The face this binder covers is mostly greasy helix. Nonpolar side chains from two helical stretches form the middle, glutamines sit among them, and loops and a strand bring two arginines to the edges. The target is an HPr family phosphocarrier protein from an unclassified member of the Oscillospiraceae, a family of small proteins that relay phosphate in bacterial sugar uptake. The binder is a nanobody, numbered straight along the chain shown rather than by an antibody scheme. All structures here are models, and whether each change helps or hurts binding was likewise computed, never checked by measurement.

Target sequence: MEMKIRLATVQDAAMFVTKMENIAGDADLKLGSRTVDAKSLIGVLQLGVGQETVLDIHSDQEGERMKDVLKAYIV
Starting nanobody: QVQLVESGGGLVQAGGSLRLSCAASGYSISDFFVGWYRQAPGKERELVAGIIVDIDRAYYADSVKGRFTISRDNAKNTVYLQMNSLKPEDTAVYYCAAQRVYVNEFPYWGQGTQVTVSS

The two are predicted to dock like this:
């Protein structure tokens, strides 16, 4: 399941990663051709903050559950 | 505005150690995330270690975990990267970068310091 998100600050990225640690399966954060592990703060910060990115939660069941959890970041 | 100056780079044999320093001036870095990035020729810049200075919370890429340690000295407004068990693949220009934790801003960048690890 894919959704557009924006993490405005380092604090937003840290909180996002904390929430992502609770999902089953893999998740990727994408910016153009770059892909990082959405469960890794170093990975997420590699893309930088403030940009619109695509979150790909590999399990559609987990992705649906996370829509409310991630609502503050969804653009 | 923050100015950052890296030091401590050099030539070292594989298995050796170096300590990099990132000295900041202009503002206290207590509200900052400070990251160490590296870039080898022909490769993209890679974030290898970072610290949220206020809470002394460190983060590492898998490639350096267990070998590199990031730390801070608030009195000196300085962040350090202790690099142990160095490998030839750690050869790169190392940059420190700082950005405020709670603000949407681009990082302030240092000039870089060369680290060369010979086999």
């Amino acid at each position: 399941m894919e959704m557009k998100i924006r993490l405005a600050t380092v604090q937003d990225a840290a909180m996002f990663v904390t929430k992502m640690e609770n999902i089953a399966g893999d998740a990727d954060l994408k910016l153009g051709s770059r892909t990082v592990d959405a469960k890794s703060l170093i990975g997420v910060l590699q893309l930088g903050v403030g940009q619109e990115t695509v979150l790909d939660i590999h399990s559609d069941q987990e992705g649906e559950r996370m829509k409310d959890v991630l609502k503050a970041y969804i653009v | 505005q923050v100015q950052l100056v890296e030091s401590g780079g050099g030539l070292v044999q594989a298995g050796g150690s170096l300590r990099l320093s990132c000295a900041a001036s202009g503002y206290s870095i207590s509200d900052f995330f400070v990251g160490w990035y590296r870039q080898a020729p022909g490769k993209e810049r890679e974030l290898v270690a970072g610290i949220i200075v206020d809470i002394d919370r460190a983060y590492y890429a898998d490639s350096v975990k267990g070998r590199f340690t990031i730390s801070r000295d608030n009195a000196k407004n300085t962040v350090y990267l202790q690099m142990n068990s160095l490998k030839p693949e750690d050869t790169a220009v190392y940059y420190c970068a700082a950005q405020r934790v709670y603000v949407n801003e681009f990082p302030y960048w240092g000039q870089g310091t060369q680290v060369t690890v010979s086999s």

On the target, the helical part of the site is Val10, Gln11, Ala14, Leu41, Ile42, Leu45 and Gln46. Arg34 lies in a strand, and Arg6, Ala8, Thr9, Val49 and Gly50 are in loops. In the starting model, the binder's Phe33 (CDR1) sits against target Val10 and Leu45, framework Leu47 and CDR2 Tyr59 cover the Leu41/Ile42/Leu45 patch, and CDR3 runs along Val10 and Gln11. Each variant below is one change to the working design, meaning the best one so far.

Start with Y102D, in CDR3. With Y102D in place, the binder appears to match the working design, which stays as it is. Tyr102 lies against target Gln11; Asp102 only grazes Thr9 and Gln11. Val101 beside it gains a backbone hydrogen bond to Thr9 but loses its side-chain packing on Gln11. Perhaps the gain and the losses roughly cancel.

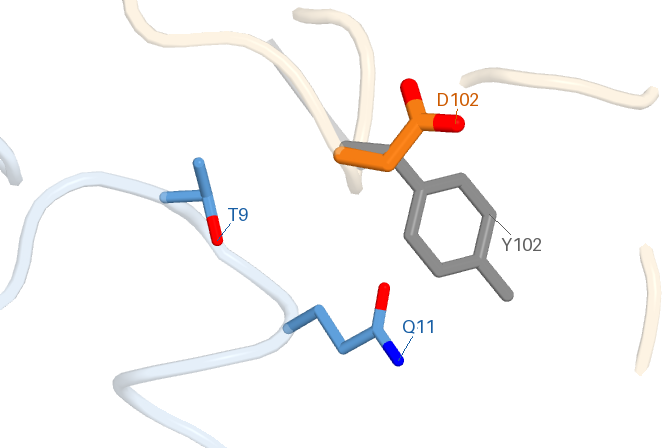
Close-up of Y102D, with the old side chain in gray, the new one in orange and target residues Thr9 and Gln11 in blue. Each close-up shows one of several predicted models, with close polar atoms joined by dashes; only those that persist from model to model count as bonds in the text.

Next door is V101K. With V101K, binding is predicted to come out weaker than for the working design, so the change is dropped. Val101 is central to CDR3: its backbone hydrogen-bonds with the backbone of target Val10 and Gln11, and its side chain packs on both. The variant's model is too uncertain to give contacts for Lys101. A likely reason is that a long, charged chain suits this partly nonpolar spot poorly.

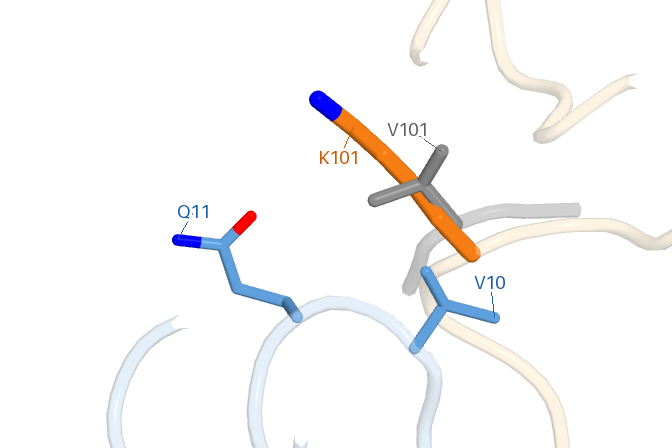
Close-up of V101K, with target residues Val10 and Gln11.

In CDR2, take G50F. Applied to this binder, G50F is predicted to be strongly detrimental to binding the target, and the working design stands. Gly50 comes just within reach of target Ile42, and no trustworthy placement emerges for Phe50. Glycine has no side chain, so a bulky ring probably has no room here.

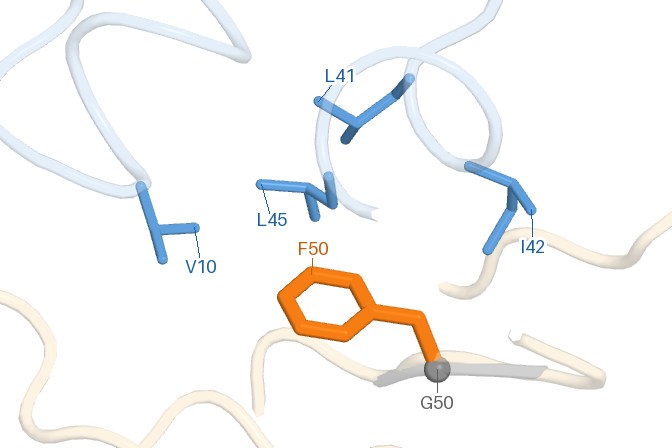
Close-up of G50F, laid onto the earlier design's pose, with target residues Val10, Leu41, Ile42 and Leu45.

Now Y59N, also in CDR2. The Y59N variant is expected to associate with the target about as readily as the working design, which is kept. Tyr59 packs on Leu41 and Ile42, and Asn59 packs on the same two residues. The unchanged contacts fit a neutral result, though they don't show why losing the ring costs so little.

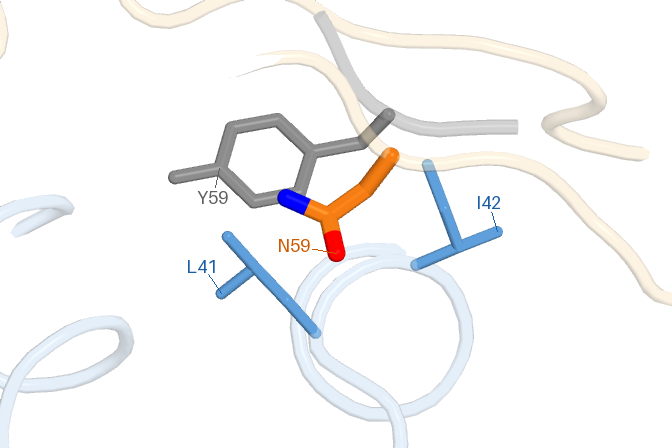
Close-up of Y59N, with target residues Leu41 and Ile42.

Back to the glycine, this time with G50D. What the G50D variant does to predicted binding, relative to the working design, is reduce it greatly, so Gly50 stays. The glycine's light touch on target Ile42 is replaced by an Asp50 that the model can't position reliably. Acidic groups are costly to bury beside nonpolar side chains, and this one also takes up space, so either could be to blame.

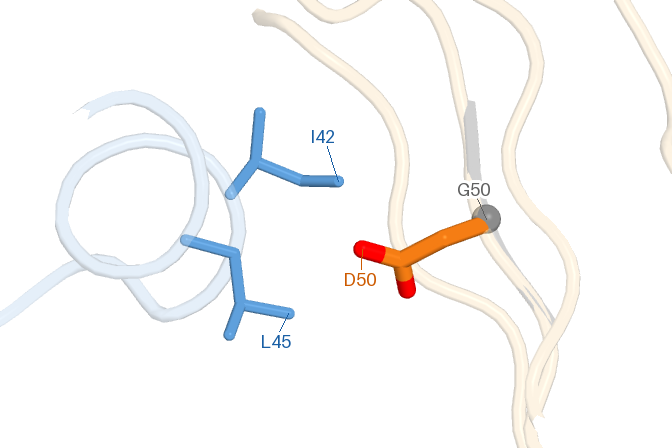
Close-up of G50D, laid onto the earlier design's pose, with target residues Ile42 and Leu45.

In CDR1, consider F33L. With F33L in place, the binder appears to fall far short of the working design, and Phe33 is retained. Phe33 packs on target Val10 and Leu45. Leu33 is still nonpolar, but its binding mode isn't resolved with any confidence. Leucine is smaller and lacks the flat ring, so it probably fills this spot less well.

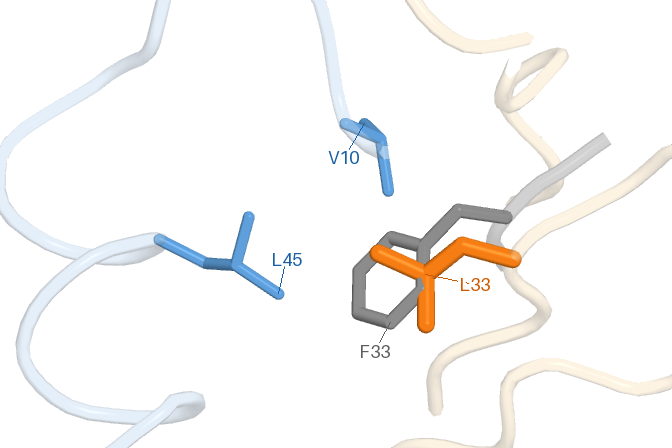
Close-up of F33L, with target residues Val10 and Leu45.

Q99I swaps a polar CDR3 residue for a nonpolar one. With Q99I, binding is computed to come out weaker than for the working design, which carries on unchanged. Gln99 packs on target Val10, so isoleucine looks reasonable on paper, yet the model is unsure where Ile99 goes. The contacts don't say why.

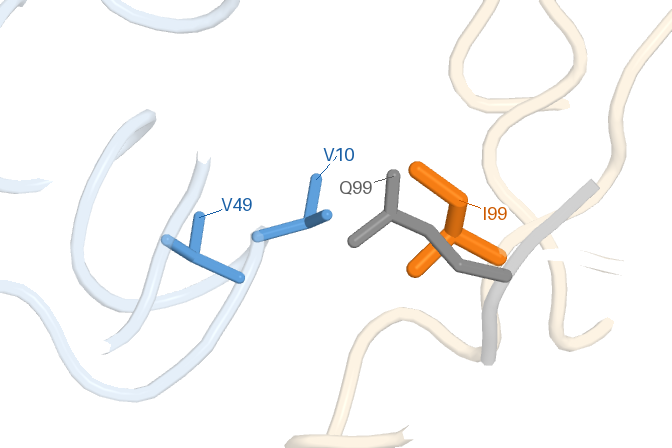
Close-up of Q99I, with target residues Val10 and Val49.

Position 101 comes up again with V101D. Applied to this binder, V101D is predicted to be highly detrimental to binding the target, so valine remains. The starting contacts are those described for V101K, backbone pairing plus packing on target Val10 and Gln11, and the pose with Asp101 can't be relied on. As with lysine, a charge probably fits badly against Val10.

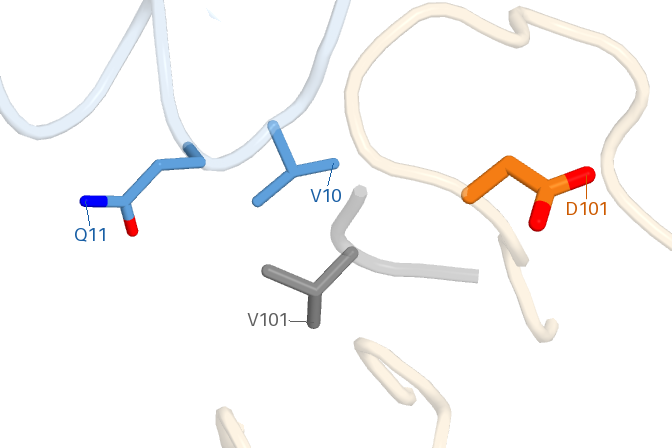
Close-up of V101D, laid onto the earlier design's pose, with target residues Val10 and Gln11.

Two residues along CDR3 is V103G. The V103G variant is expected to associate with the target less readily than the working design, and it isn't carried forward. Val103 makes only slight contact with target Ala8 and Thr9, and no dependable contacts can be read for Gly103. Glycine removes the side chain and loosens the backbone, which may unsettle the loop.

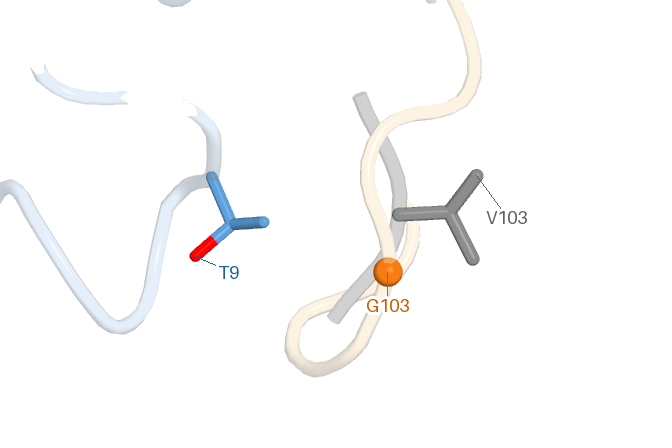
Close-up of V103G, with target residue Thr9.

Position 59 returns with Y59A. What the Y59A variant does to predicted binding, relative to the working design, is improve it, so it becomes the new working design. Ala59 still packs on target Leu41 and Ile42. Meanwhile the binder's Ile52 now packs on Val10 and its Arg57 on Leu41. Possibly the smaller residue lets its neighbors settle closer.

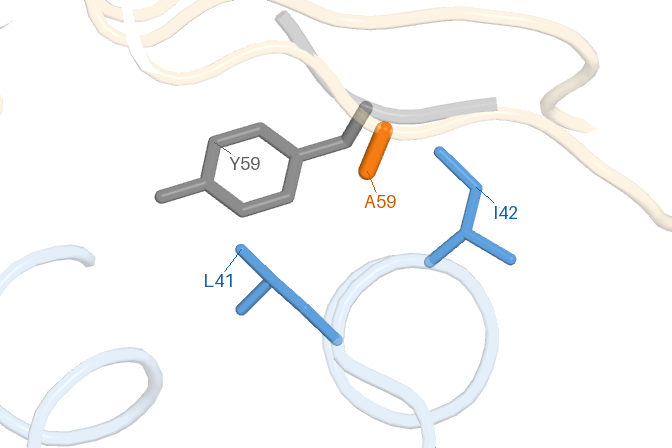
Close-up of Y59A, with target residues Leu41 and Ile42.

With Ala59 in the background, I52Q alters one of those neighbors in CDR2. With I52Q in place, the binder appears to underperform the working design, which is kept. Ile52 packs on target Val10, while Gln52 just brushes Gln11. Leu47 also loses packing on Gln46, and Arg57 loses Leu41. A polar side chain is probably a poor replacement for a nonpolar one beside a valine.

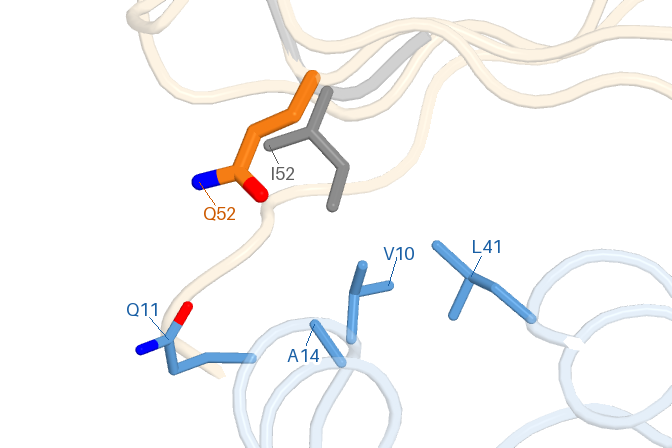
Close-up of I52Q, with target residues Val10, Gln11, Ala14 and Leu41.

The other neighbor is changed in R57T. With R57T, binding is predicted to come out weaker than for the working design, so Arg57 stays. Arg57 lays its long chain on target Leu41, and Thr57 has no lasting contact with the target. The simplest reading is that threonine is too short to reach.

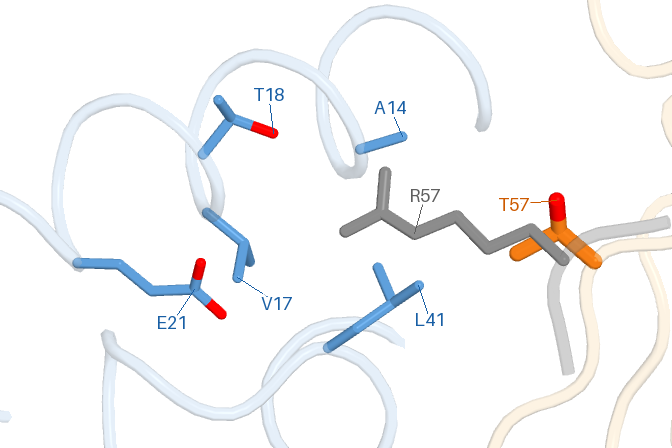
Close-up of R57T, with target residues Ala14, Val17, Thr18, Glu21 and Leu41.

R57Q keeps more of the length. Applied to this binder, R57Q is predicted to be detrimental to binding the target, and it too is set aside. Gln57 touches Leu41 only lightly where Arg57 packs on it. Glutamine is shorter than arginine and uncharged, and the contacts can't separate those two effects.

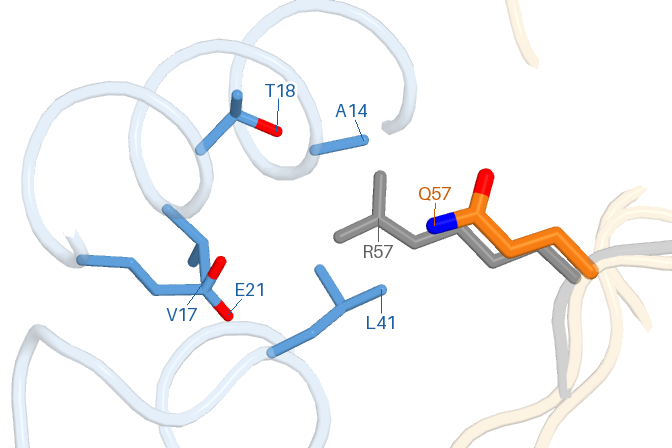
Close-up of R57Q, with target residues Ala14, Val17, Thr18, Glu21 and Leu41.

V103S revisits CDR3. The V103S variant is expected to associate with the target less readily than the working design, so valine is kept. Val103 lightly touches target Thr9; Ser103 lightly touches Ala8 and Thr9. Direct contact hardly changes, so it doesn't explain the loss.

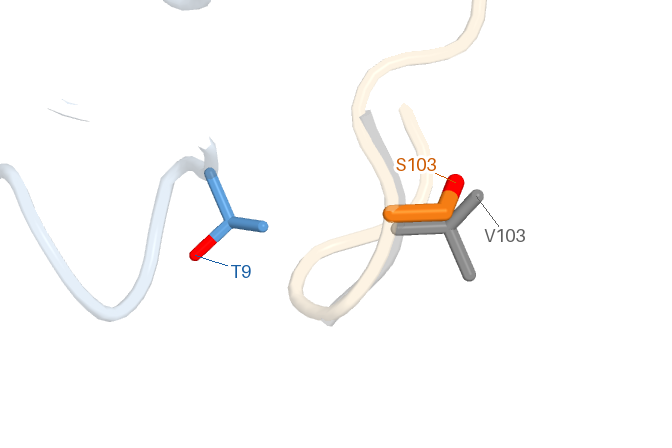
Close-up of V103S, with target residue Thr9.

Next in the chain is N104R. What the N104R variant does to predicted binding, relative to the working design, is reduce it, and Asn104 remains. Asn104 packs on target Ala8. Arg104 ends up near target Arg6, and Leu47 loses its packing on Gln46. Two positive charges close together repel, which probably accounts for some of the drop.

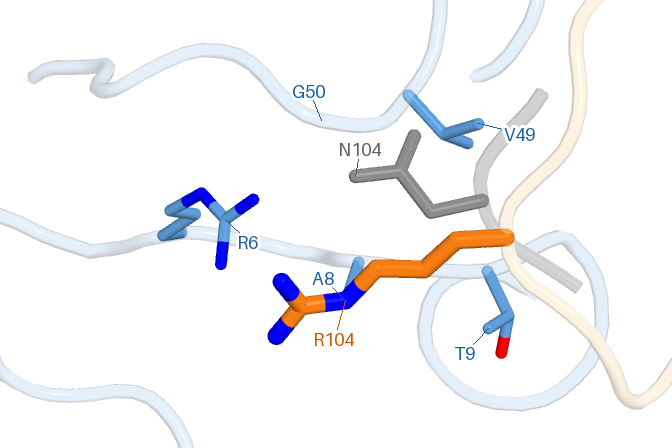
Close-up of N104R, with target residues Arg6, Ala8, Thr9, Val49 and Gly50.

G50D gets a second look, now alongside Ala59. With G50D in place, the binder again appears to do far worse than the working design, so Gly50 stays. As before, a glycine just touching target Ile42 gives way to an aspartate with no reliable position. The smaller residue at 59 evidently doesn't make the acid tolerable.

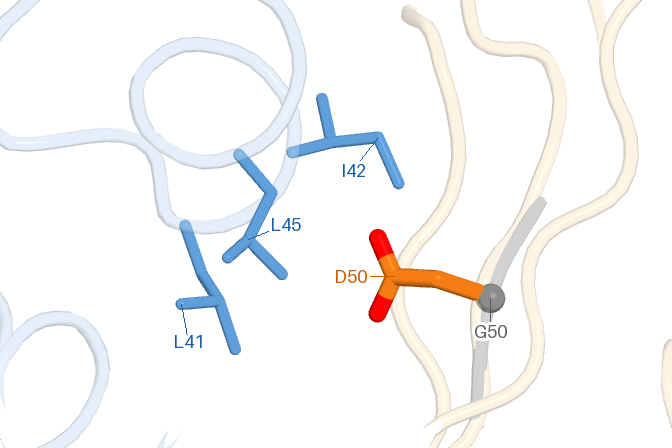
Close-up of G50D, laid onto the earlier design's pose, with target residues Leu41, Ile42 and Leu45.

R100V is another CDR3 change. With R100V, binding is computed to come out weaker than for the working design, which is unchanged. Arg100 makes marginal contact with target Val10, and Val100 makes no steady contact at all. That is a small loss, and the contacts alone don't account for the result.

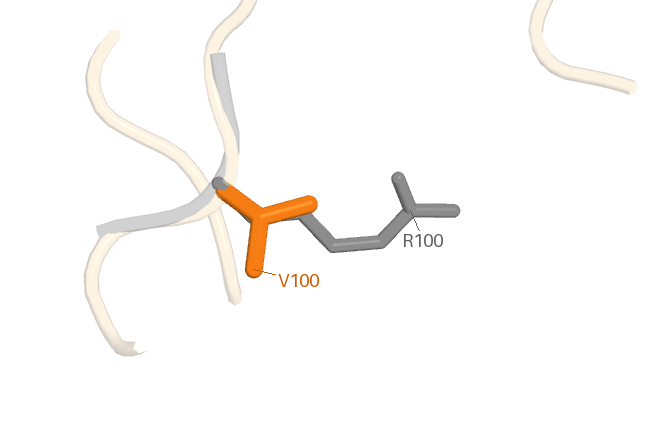
Close-up of R100V, where no target residue is close enough to be drawn.

A59M puts a longer side chain back at position 59. Applied to this binder, A59M is predicted to be beneficial for binding the target, and it becomes the working design. Met59 packs on target Leu41 and Ile42, as Ala59 does, although Arg57 gives up its packing on Leu41. Methionine offers more nonpolar surface than alanine, which probably outweighs that loss.

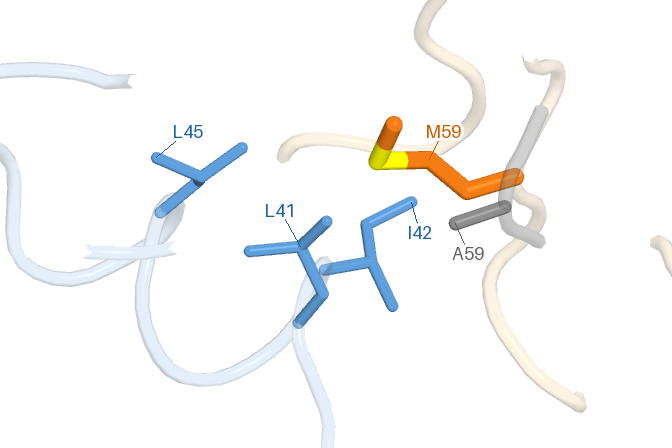
Close-up of A59M, with target residues Leu41, Ile42 and Leu45.

With Met59 in place, N104E returns to the end of CDR3. The N104E variant is expected to associate with the target more readily than the working design, and it replaces it. Glu104 keeps the packing on target Ala8 that Asn104 has and adds a salt bridge with Arg6. Opposite charges attract, which fits both this result and the arginine one.

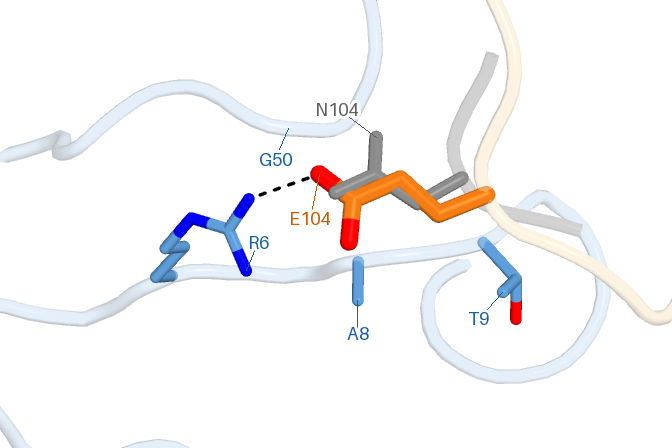
Close-up of N104E, with target residues Arg6, Ala8, Thr9 and Gly50.

That variant is the best overall. It differs from the start by Y59M and N104E, and is predicted to bind much more strongly.

Final nanobody: QVQLVESGGGLVQAGGSLRLSCAASGYSISDFFVGWYRQAPGKERELVAGIIVDIDRAMYADSVKGRFTISRDNAKNTVYLQMNSLKPEDTAVYYCAAQRVYVEEFPYWGQGTQVTVSS

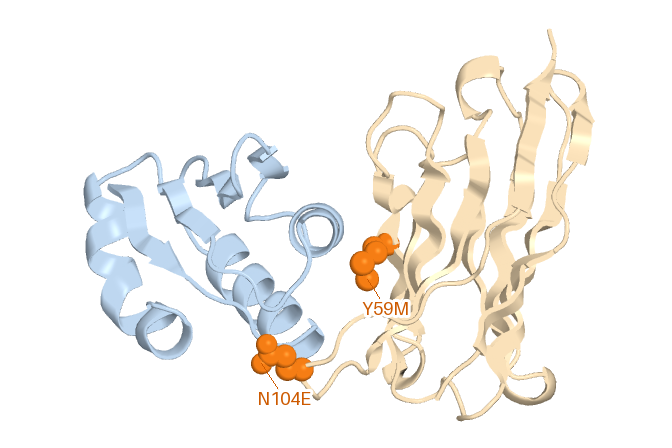
The whole final complex, with the target in pale blue, the binder in pale orange and the side chains that differ from the start as orange spheres.

So what does this target want from a binder? The predictions favor nonpolar side chains over the helical patch: Phe33 on Val10 and Leu45, Leu47 on Ile42, Leu45 and Gln46, Ile52 on Val10, and Met59 on Leu41 and Ile42. At 59, the two fully nonpolar replacements, alanine and then methionine, come out ahead, while asparagine only equals tyrosine. At 33, even leucine is a poor stand-in for phenylalanine.

In CDR3, keep Val101, which combines backbone pairing with packing on Val10 and Gln11; both charges tried there are predicted to hurt. Gln99 and Val103 are also best left alone, though the contacts don't fully say why. Position 102 looks more forgiving, at least of aspartate. Position 104 wants a negative charge facing Arg6, not a positive one. The final model also pairs the binder's Glu44 with target Arg34, but no variant tests that.

Avoid any side chain at Gly50, since both a large ring and a small acid are predicted to be very costly. Be wary of trimming Arg57 or Arg100 too. Their replacements all score as losses in the Ala59 background, but Arg57's packing disappears when Met59 arrives, so its value in the final design is less certain.